Client: A phenylalanine on one helix of the fluorescence recovery protein from Cyanophyceae faces my nanobody. What surrounds it?

The target sequence: MELNAESNPSPSSNPAQNIARNALTKAYTRETEALIAEIRQKAGQIYDINDIWSLHDYLSTKRYDIDGKYDDRDSGSVFVLAQLIQEGWLQPEDLSGLTPDTRAKIAALARMK

The starting nanobody: DVQLVESGGGLVQPGGSLRLSCAASGFTSDDVFMGWFRQAPGKEREFIGGILVSSGTTYYAVSVKGRFTISRDNSKNTLYLQMNSLRPEDTAVYYCAARELIDESSPRYKAYWGQGTLVTVSS

Structure prediction before any mutation:
Amino acid sequence: MELNAESNPSPSSNPAQNIARNALTKAYTRETEALIAEIRQKAGQIYDINDIWSLHDYLSTKRYDIDGKYDDRDSGSVFVLAQLIQEGWLQPEDLSGLTPDTRAKIAALARMK
Amino acid sequence: DVQLVESGGGLVQPGGSLRLSCAASGFTSDDVFMGWFRQAPGKEREFIGGILVSSGTTYYAVSVKGRFTISRDNSKNTLYLQMNSLRPEDTAVYYCAARELIDESSPRYKAYWGQGTLVTVSS
Repeated sequence: MELNAESNPSPSSNPAQNIARNALTKAYTRETEALIAEIRQKAGQIYDINDIWSLHDYLSTKRYDIDGKYDDRDSGSVFVLAQLIQEGWLQPEDLSGLTPDTRAKIAALARMK
Repeated sequence: DVQLVESGGGLVQPGGSLRLSCAASGFTSDDVFMGWFRQAPGKEREFIGGILVSSGTTYYAVSVKGRFTISRDNSKNTLYLQMNSLRPEDTAVYYCAARELIDESSPRYKAYWGQGTLVTVSS
């Protein structure tokens, strides 16, 4: 059992969960592409060994945060979707297949700051 | 109007436990988010975890997952944060927060915050 089914829901038979998974995939791609671009830029600013250690620490933190946000056990959560909208990795249009009530809840949660 | 009052903060040793309470009133329905945030000196406010009241669905920030637990009592008007395995970096003012999950055109489309309760983790 190399991949543990993380959910009690029925993900493939639930349209809302499929829409949420597609949105998570979009957000993950956008965030990781931005990180790759950021790292290319930071690499161009390395002048001594301390810059390398700083980059290592930054990457360790980023990986920890990304792994937590996109944990399969939290897939489809309105909390995660709201966080990704708040961070700019999703737009409301990425959630257009969800019900208006669900989208309003996500939008309200995204304004908790 | 919605009111939130936190309690239970204090001084605790590393590895210890503490439970925070948030007494809430004034909601017009169960369609409510309630949650905990914290702010350490010189840092931005950090989301810790929350609950959707109607469904009971909880969510936790990565930094506290596995150590902190959110629950509500039978009254359904009090939110708890059980904090275990506390570390010095958990030292912060902890805020209870809530938002009614309603249309943005409503005058109640806003966040409500308590005044905060201080948690200090130090030997």

Consultant: That is target F79, numbering each chain sequentially rather than by an antibody scheme. With L109 and M112 it forms a hydrophobic patch, bordered by the target's charged D74, K105 and R111. All structures and binding outcomes here are computed, not measured. Each variant is compared with the parent sequence, meaning the best design so far.

Client: Binder L52, in CDR2, rests against target V78 and F79. What does L52F do?

Consultant: It underperforms badly in silico. No reliable pose emerges, so I can only infer that a rigid ring is too bulky here.

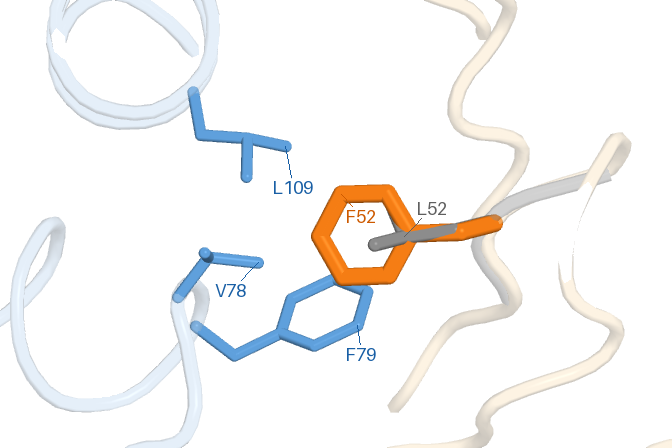
L52F with target V78, F79 and L109, showing the old side chain in gray, the new in orange and the target in blue. Throughout, dashed lines are the polar contacts of just the one model drawn; a bond that most other predictions lack is treated as absent in the text.

Client: What about L52V+P107G? It shortens the same leucine and replaces a CDR3 proline that has no lasting target contact.

Consultant: The pair is predicted to impair binding severely, leaving the docking uncertain. Valine may lack reach, or glycine may loosen CDR3; their effects cannot be separated.

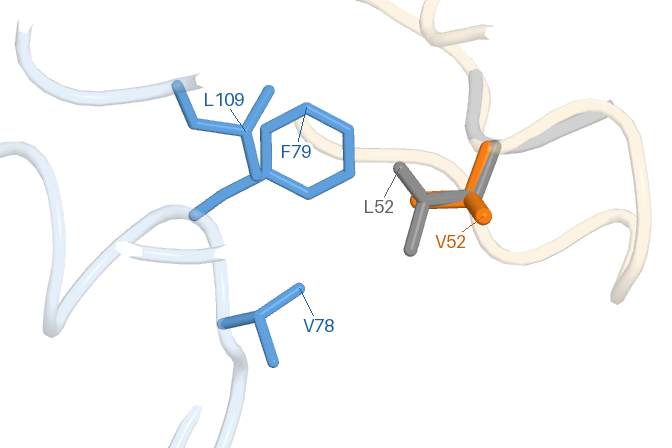
L52V with target V78, F79 and L109.

Client: Binder D31, in CDR1, forms a salt bridge with target K105. How does D31N fare?

Consultant: It outperforms the start in silico and becomes the parent sequence. N31 only grazes K105, and binder Y109 loses its hydrogen bond to target R111. However, framework R45 now hydrogen-bonds to the backbone of target K113, and framework W113 touches that residue too. Releasing the salt bridge may let the nanobody settle differently.

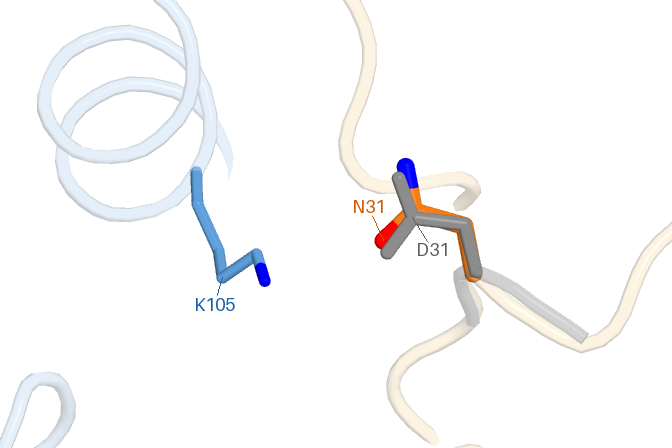
D31N with target K105.

Client: In CDR3, R99 lies against target A108 and M112, near the similarly charged R111. What happens with R99K?

Consultant: Predicted binding is greatly impaired, and the complex has no dependable arrangement. Lysine keeps the charge, so arginine's length or broad hydrogen-bonding tip may be what is missed.

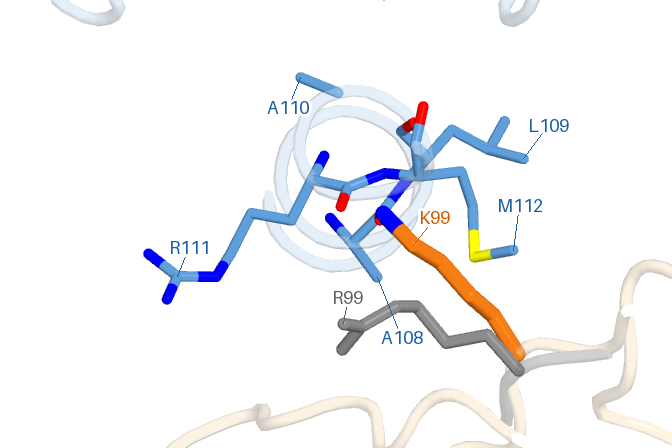
R99K with target A108, R111 and M112.

Client: And R99Q+L101W, which also replaces the CDR3 leucine touching target K105 and L109?

Consultant: It performs about the same in silico, so the parent sequence stays. Q99 keeps the A108 and M112 contacts and hydrogen-bonds to the A108 backbone, while W101 covers the leucine's partners. Elsewhere, binder N31 bonds to target K105 and binder F47 meets F79, but binder F37 loses target K113 and binder A111 loses M112. Gains and losses may cancel.

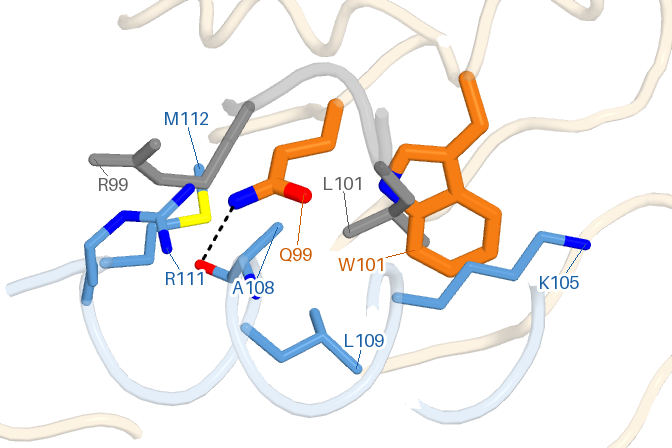
R99Q+L101W with target K105, A108, L109 and M112.

Client: In this parent sequence, L52 touches target F79 and L109. CDR2's Y59 touches target F79 and V80 and hydrogen-bonds to Q83. What of L52G+Y59E?

Consultant: In silico it underperforms by a wide margin and finds no convincing pose. Both replacements remove hydrophobic surface beside F79, a plausible cause, though neither is isolated.

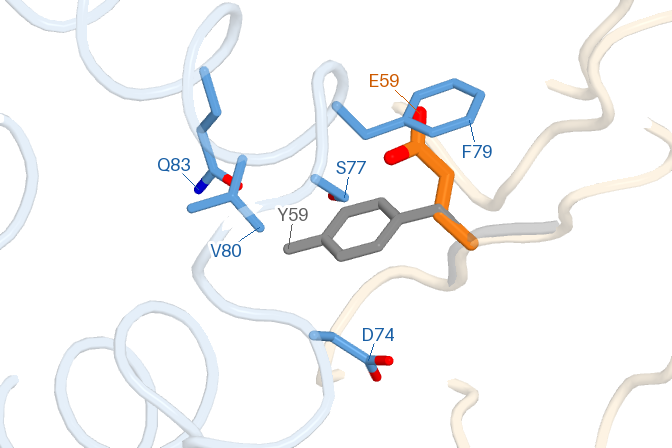
Y59E with target D74, F79, V80 and Q83.

Client: F33, in CDR1, contacts target F79, L109 and M112. How does F33D compare?

Consultant: It is predicted to impair binding sharply. The geometry is unresolved, but burying a short carboxylate among nonpolar side chains probably costs hydration with little in return.

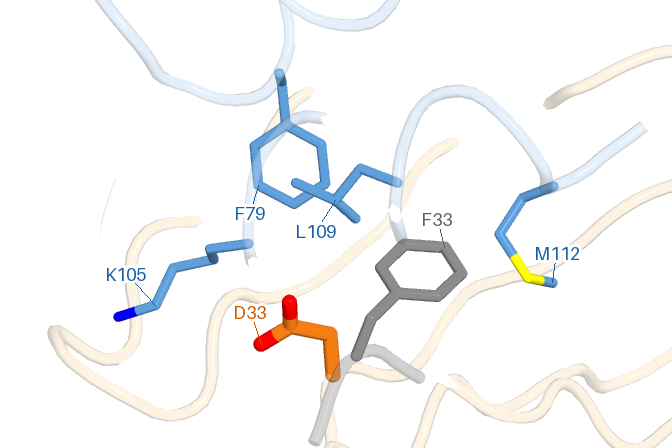
F33D with target F79, K105, L109 and M112.

Client: And F33E, with a longer side chain facing the same patch?

Consultant: This also underperforms heavily in silico, without a settled pose. An extra methylene presumably neither replaces the ring nor offsets the charge.

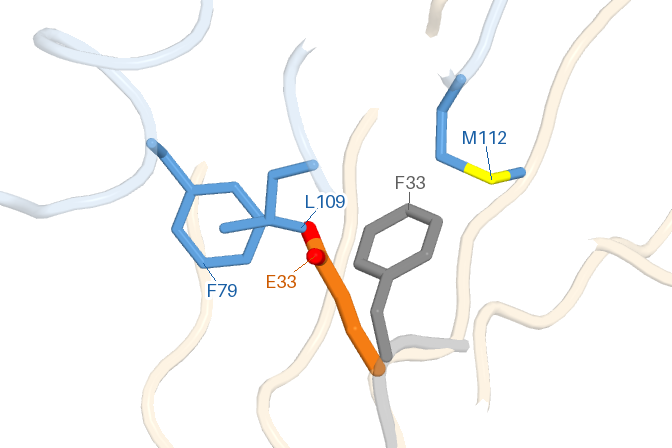
F33E with target F79, L109 and M112.

Client: Binder Y109, in CDR3, leans on target A108 and R111. What does Y109N give?

Consultant: A large predicted impairment of binding, with no trustworthy placement. Asparagine is probably too small and polar to cover the alanine and the arginine's stalk as a ring can.

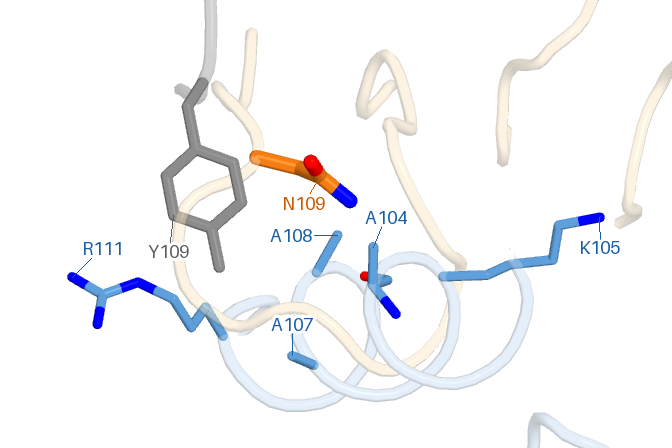
Y109N with target A104, A107, A108 and R111.

Client: Back at binder L52, against target F79 and L109, what about L52I?

Consultant: It is predicted to improve binding and joins D31N in the parent sequence. I52 keeps F79 but no longer packs against L109, and framework W113 loses target K113. Those contacts do not explain the gain; isoleucine's branching near the backbone may suit the local strand.

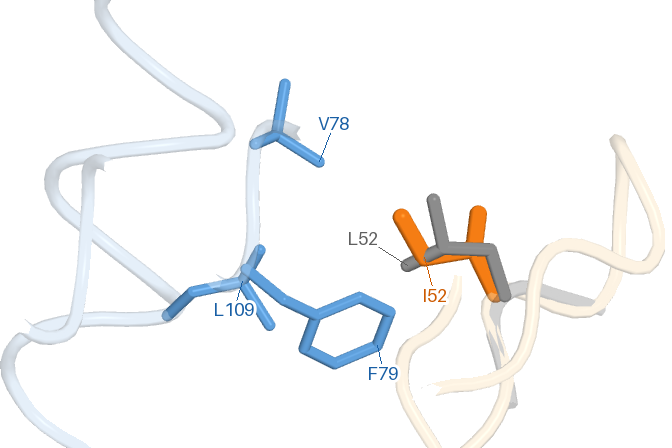
L52I with target V78, F79 and L109.

Client: With I52 now resting on target F79, how does I52N do?

Consultant: It falls far below the parent sequence in silico, and no clear binding mode appears. A polar amide is likely a poor partner for that phenyl ring.

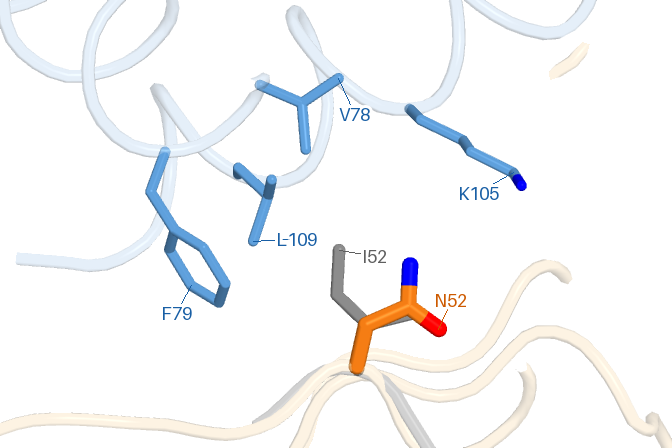
I52N with target V78, F79, K105 and L109.

Client: What if I52E puts an acid at that F79 contact?

Consultant: Binding is predicted to be strongly impaired. E52 lies against target K105 and forms a salt bridge with it, but the pose shifts: binder F33 leaves F79, and binder Y59 leaves target D74 and V80. The ion pair apparently cannot repay the lost packing.

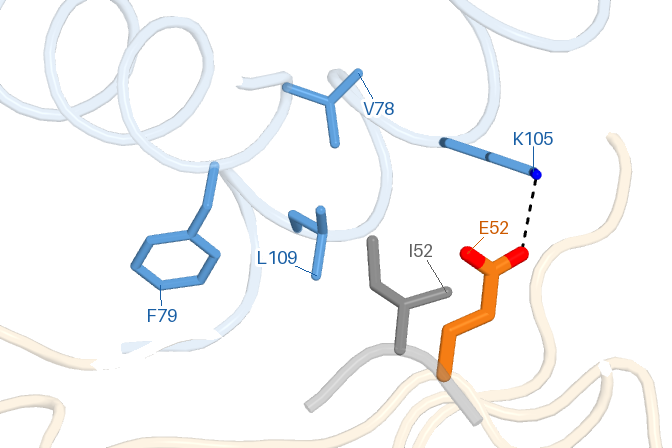
I52E with target V78, F79, K105 and L109.

Client: I52L+L101Y restores leucine beside target F79 and changes the CDR3 residue on target K105 and L109. What follows?

Consultant: The variant greatly underperforms in silico and cannot be placed reliably. It undoes a favorable replacement, and tyrosine may add a cost. Bulk alone is a doubtful explanation, since W101 is tolerated alongside Q99.

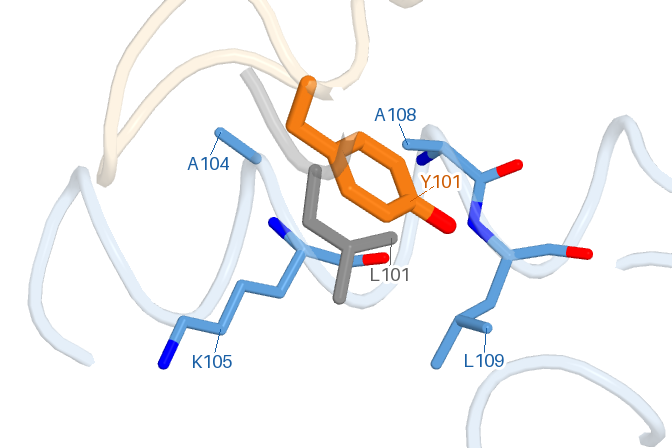
L101Y with target A104, K105, A108 and L109.

Client: In CDR2, T57 touches target F79, while Y59 touches D74, F79 and V80 and bonds to Q83. What about T57F+Y59H?

Consultant: Together they outperform the parent sequence in silico, and both are carried forward. F57 spreads across target E6, S77 and F79, while H59 keeps only F79. The added ring may more than make up for the tyrosine's lost contacts, but neither replacement can be credited alone.

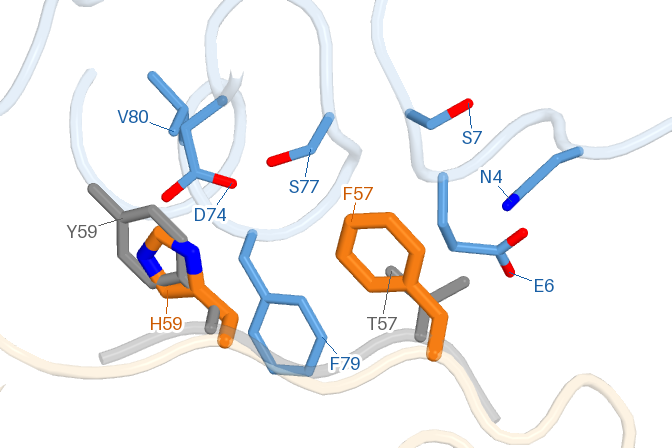
T57F+Y59H with target E6, D74, S77, F79 and V80.

Client: Binder F33 still meets target F79, L109 and M112. What is the prediction for F33P?

Consultant: It is expected to impair binding drastically, with no well-defined complex. Proline removes the aromatic surface and a backbone hydrogen-bond donor, so both packing and local shape may suffer.

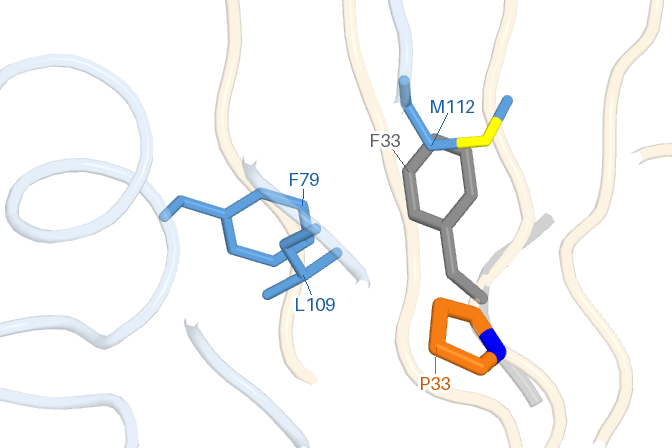
F33P with target F79, L109 and M112.

Client: G50, in CDR2, only brushes target F79. How does G50L turn out?

Consultant: It underperforms severely in silico. Lacking a credible pose, I can only suggest that glycine leaves room for F79 and the binder side chains around it, which leucine would crowd.

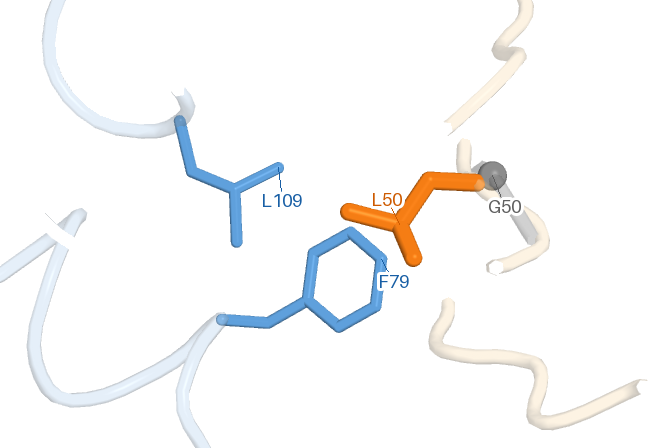
G50L with target F79 and L109.

Client: I52D+Y109W changes the isoleucine on target F79 and the tyrosine on target A108 and R111. What results?

Consultant: The combination is predicted to impair binding greatly, and its contacts are uncertain. Given the other polar replacements at 52, aspartate is a likely culprit; tryptophan's own effect remains unknown.

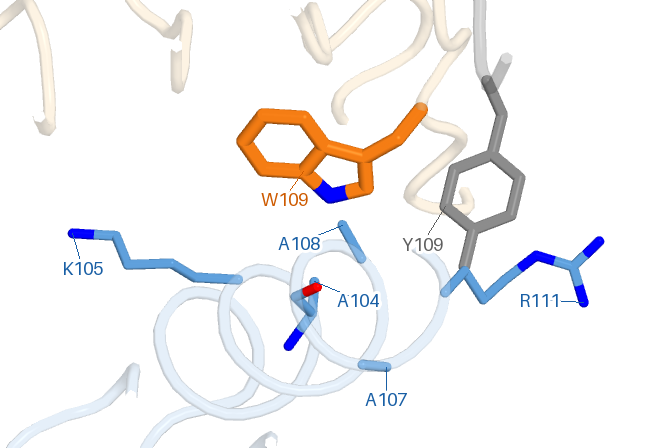
Y109W with target A104, A107, A108 and R111.

Client: How about F33I, an aliphatic side chain where the ring meets target F79, L109 and M112?

Consultant: It underperforms by a long way in silico. I33 retains only L109. Binder L101 loses target L109, binder F37 loses K113, and binder Y109 loses A108 while regaining its hydrogen bond to R111. Hydrophobicity alone seems insufficient without the ring's breadth.

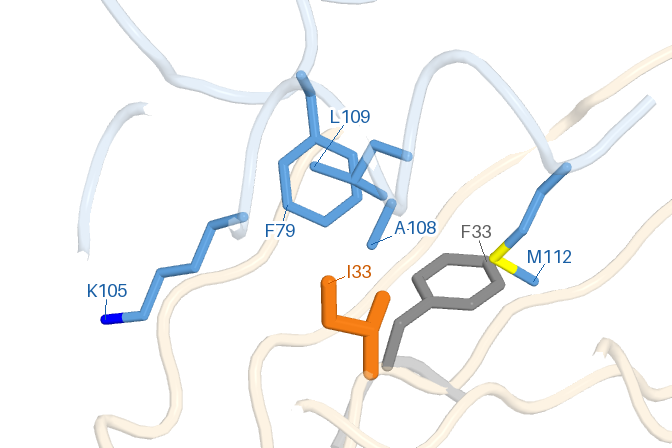
F33I with target F79, L109 and M112.

Client: In CDR3, R99 touches target A108 and M112, and Y109 touches A108 and R111. What does R99N+Y109R do?

Consultant: It is predicted to impair binding substantially, yielding no firm pose. Asparagine may be too short, and the new arginine may repel target R111; either could contribute.

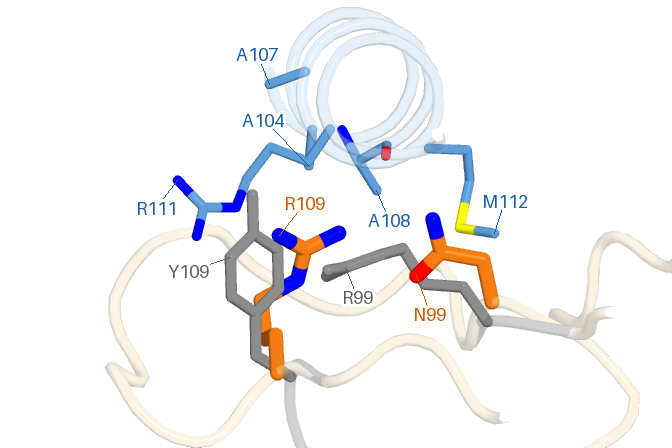
R99N+Y109R with target A108, R111 and M112.

Client: Which design is best overall?

Consultant: The one carrying D31N+L52I+T57F+Y59H, which far outperforms the start in silico, although its interface is predicted with only moderate confidence.

Its sequence: DVQLVESGGGLVQPGGSLRLSCAASGFTSDNVFMGWFRQAPGKEREFIGGIIVSSGFTHYAVSVKGRFTISRDNSKNTLYLQMNSLRPEDTAVYYCAARELIDESSPRYKAYWGQGTLVTVSS

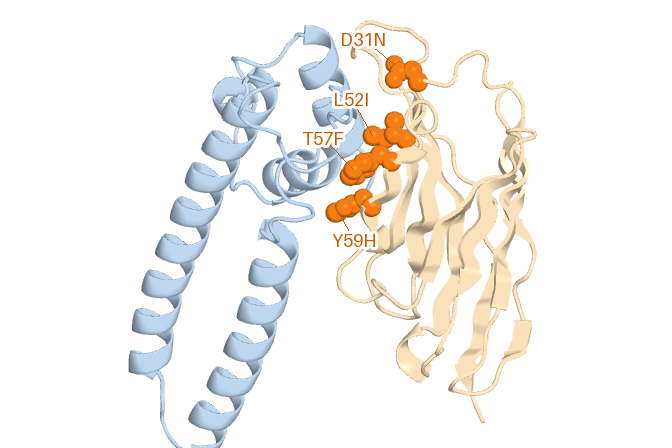
The whole final complex, with the target pale blue, the binder pale orange and side chains that differ from the start as orange spheres.

Client: So what does this target want from a binder?

Consultant: The predictions favor a fitted, largely nonpolar enclosure for target F79. On the binder, that means phenylalanine at 33 spanning F79, L109 and M112, isoleucine at 52, the F57 and H59 pair, and glycine rather than leucine at 50. Neutral asparagine is preferred to aspartate at 31.

Along the target stretch from K105 to M112, they favor binder Y109, a hydrophobic residue at 101 and arginine at 99, with Q99 plus W101 a comparable alternative. The framework takes part in the modelled interface too: F37, R45 and W113 meet the target's end, F47 touches F79, V62 meets Y64 and G68, and K65 pairs with D74, though no variant probes these positions.

The predictions argue against losing the ring at 33, placing a polar, acidic or aromatic side chain at 52, and using lysine at 99 or asparagine at 109. They also favor keeping the packing around F79 over gaining a salt bridge to target K105.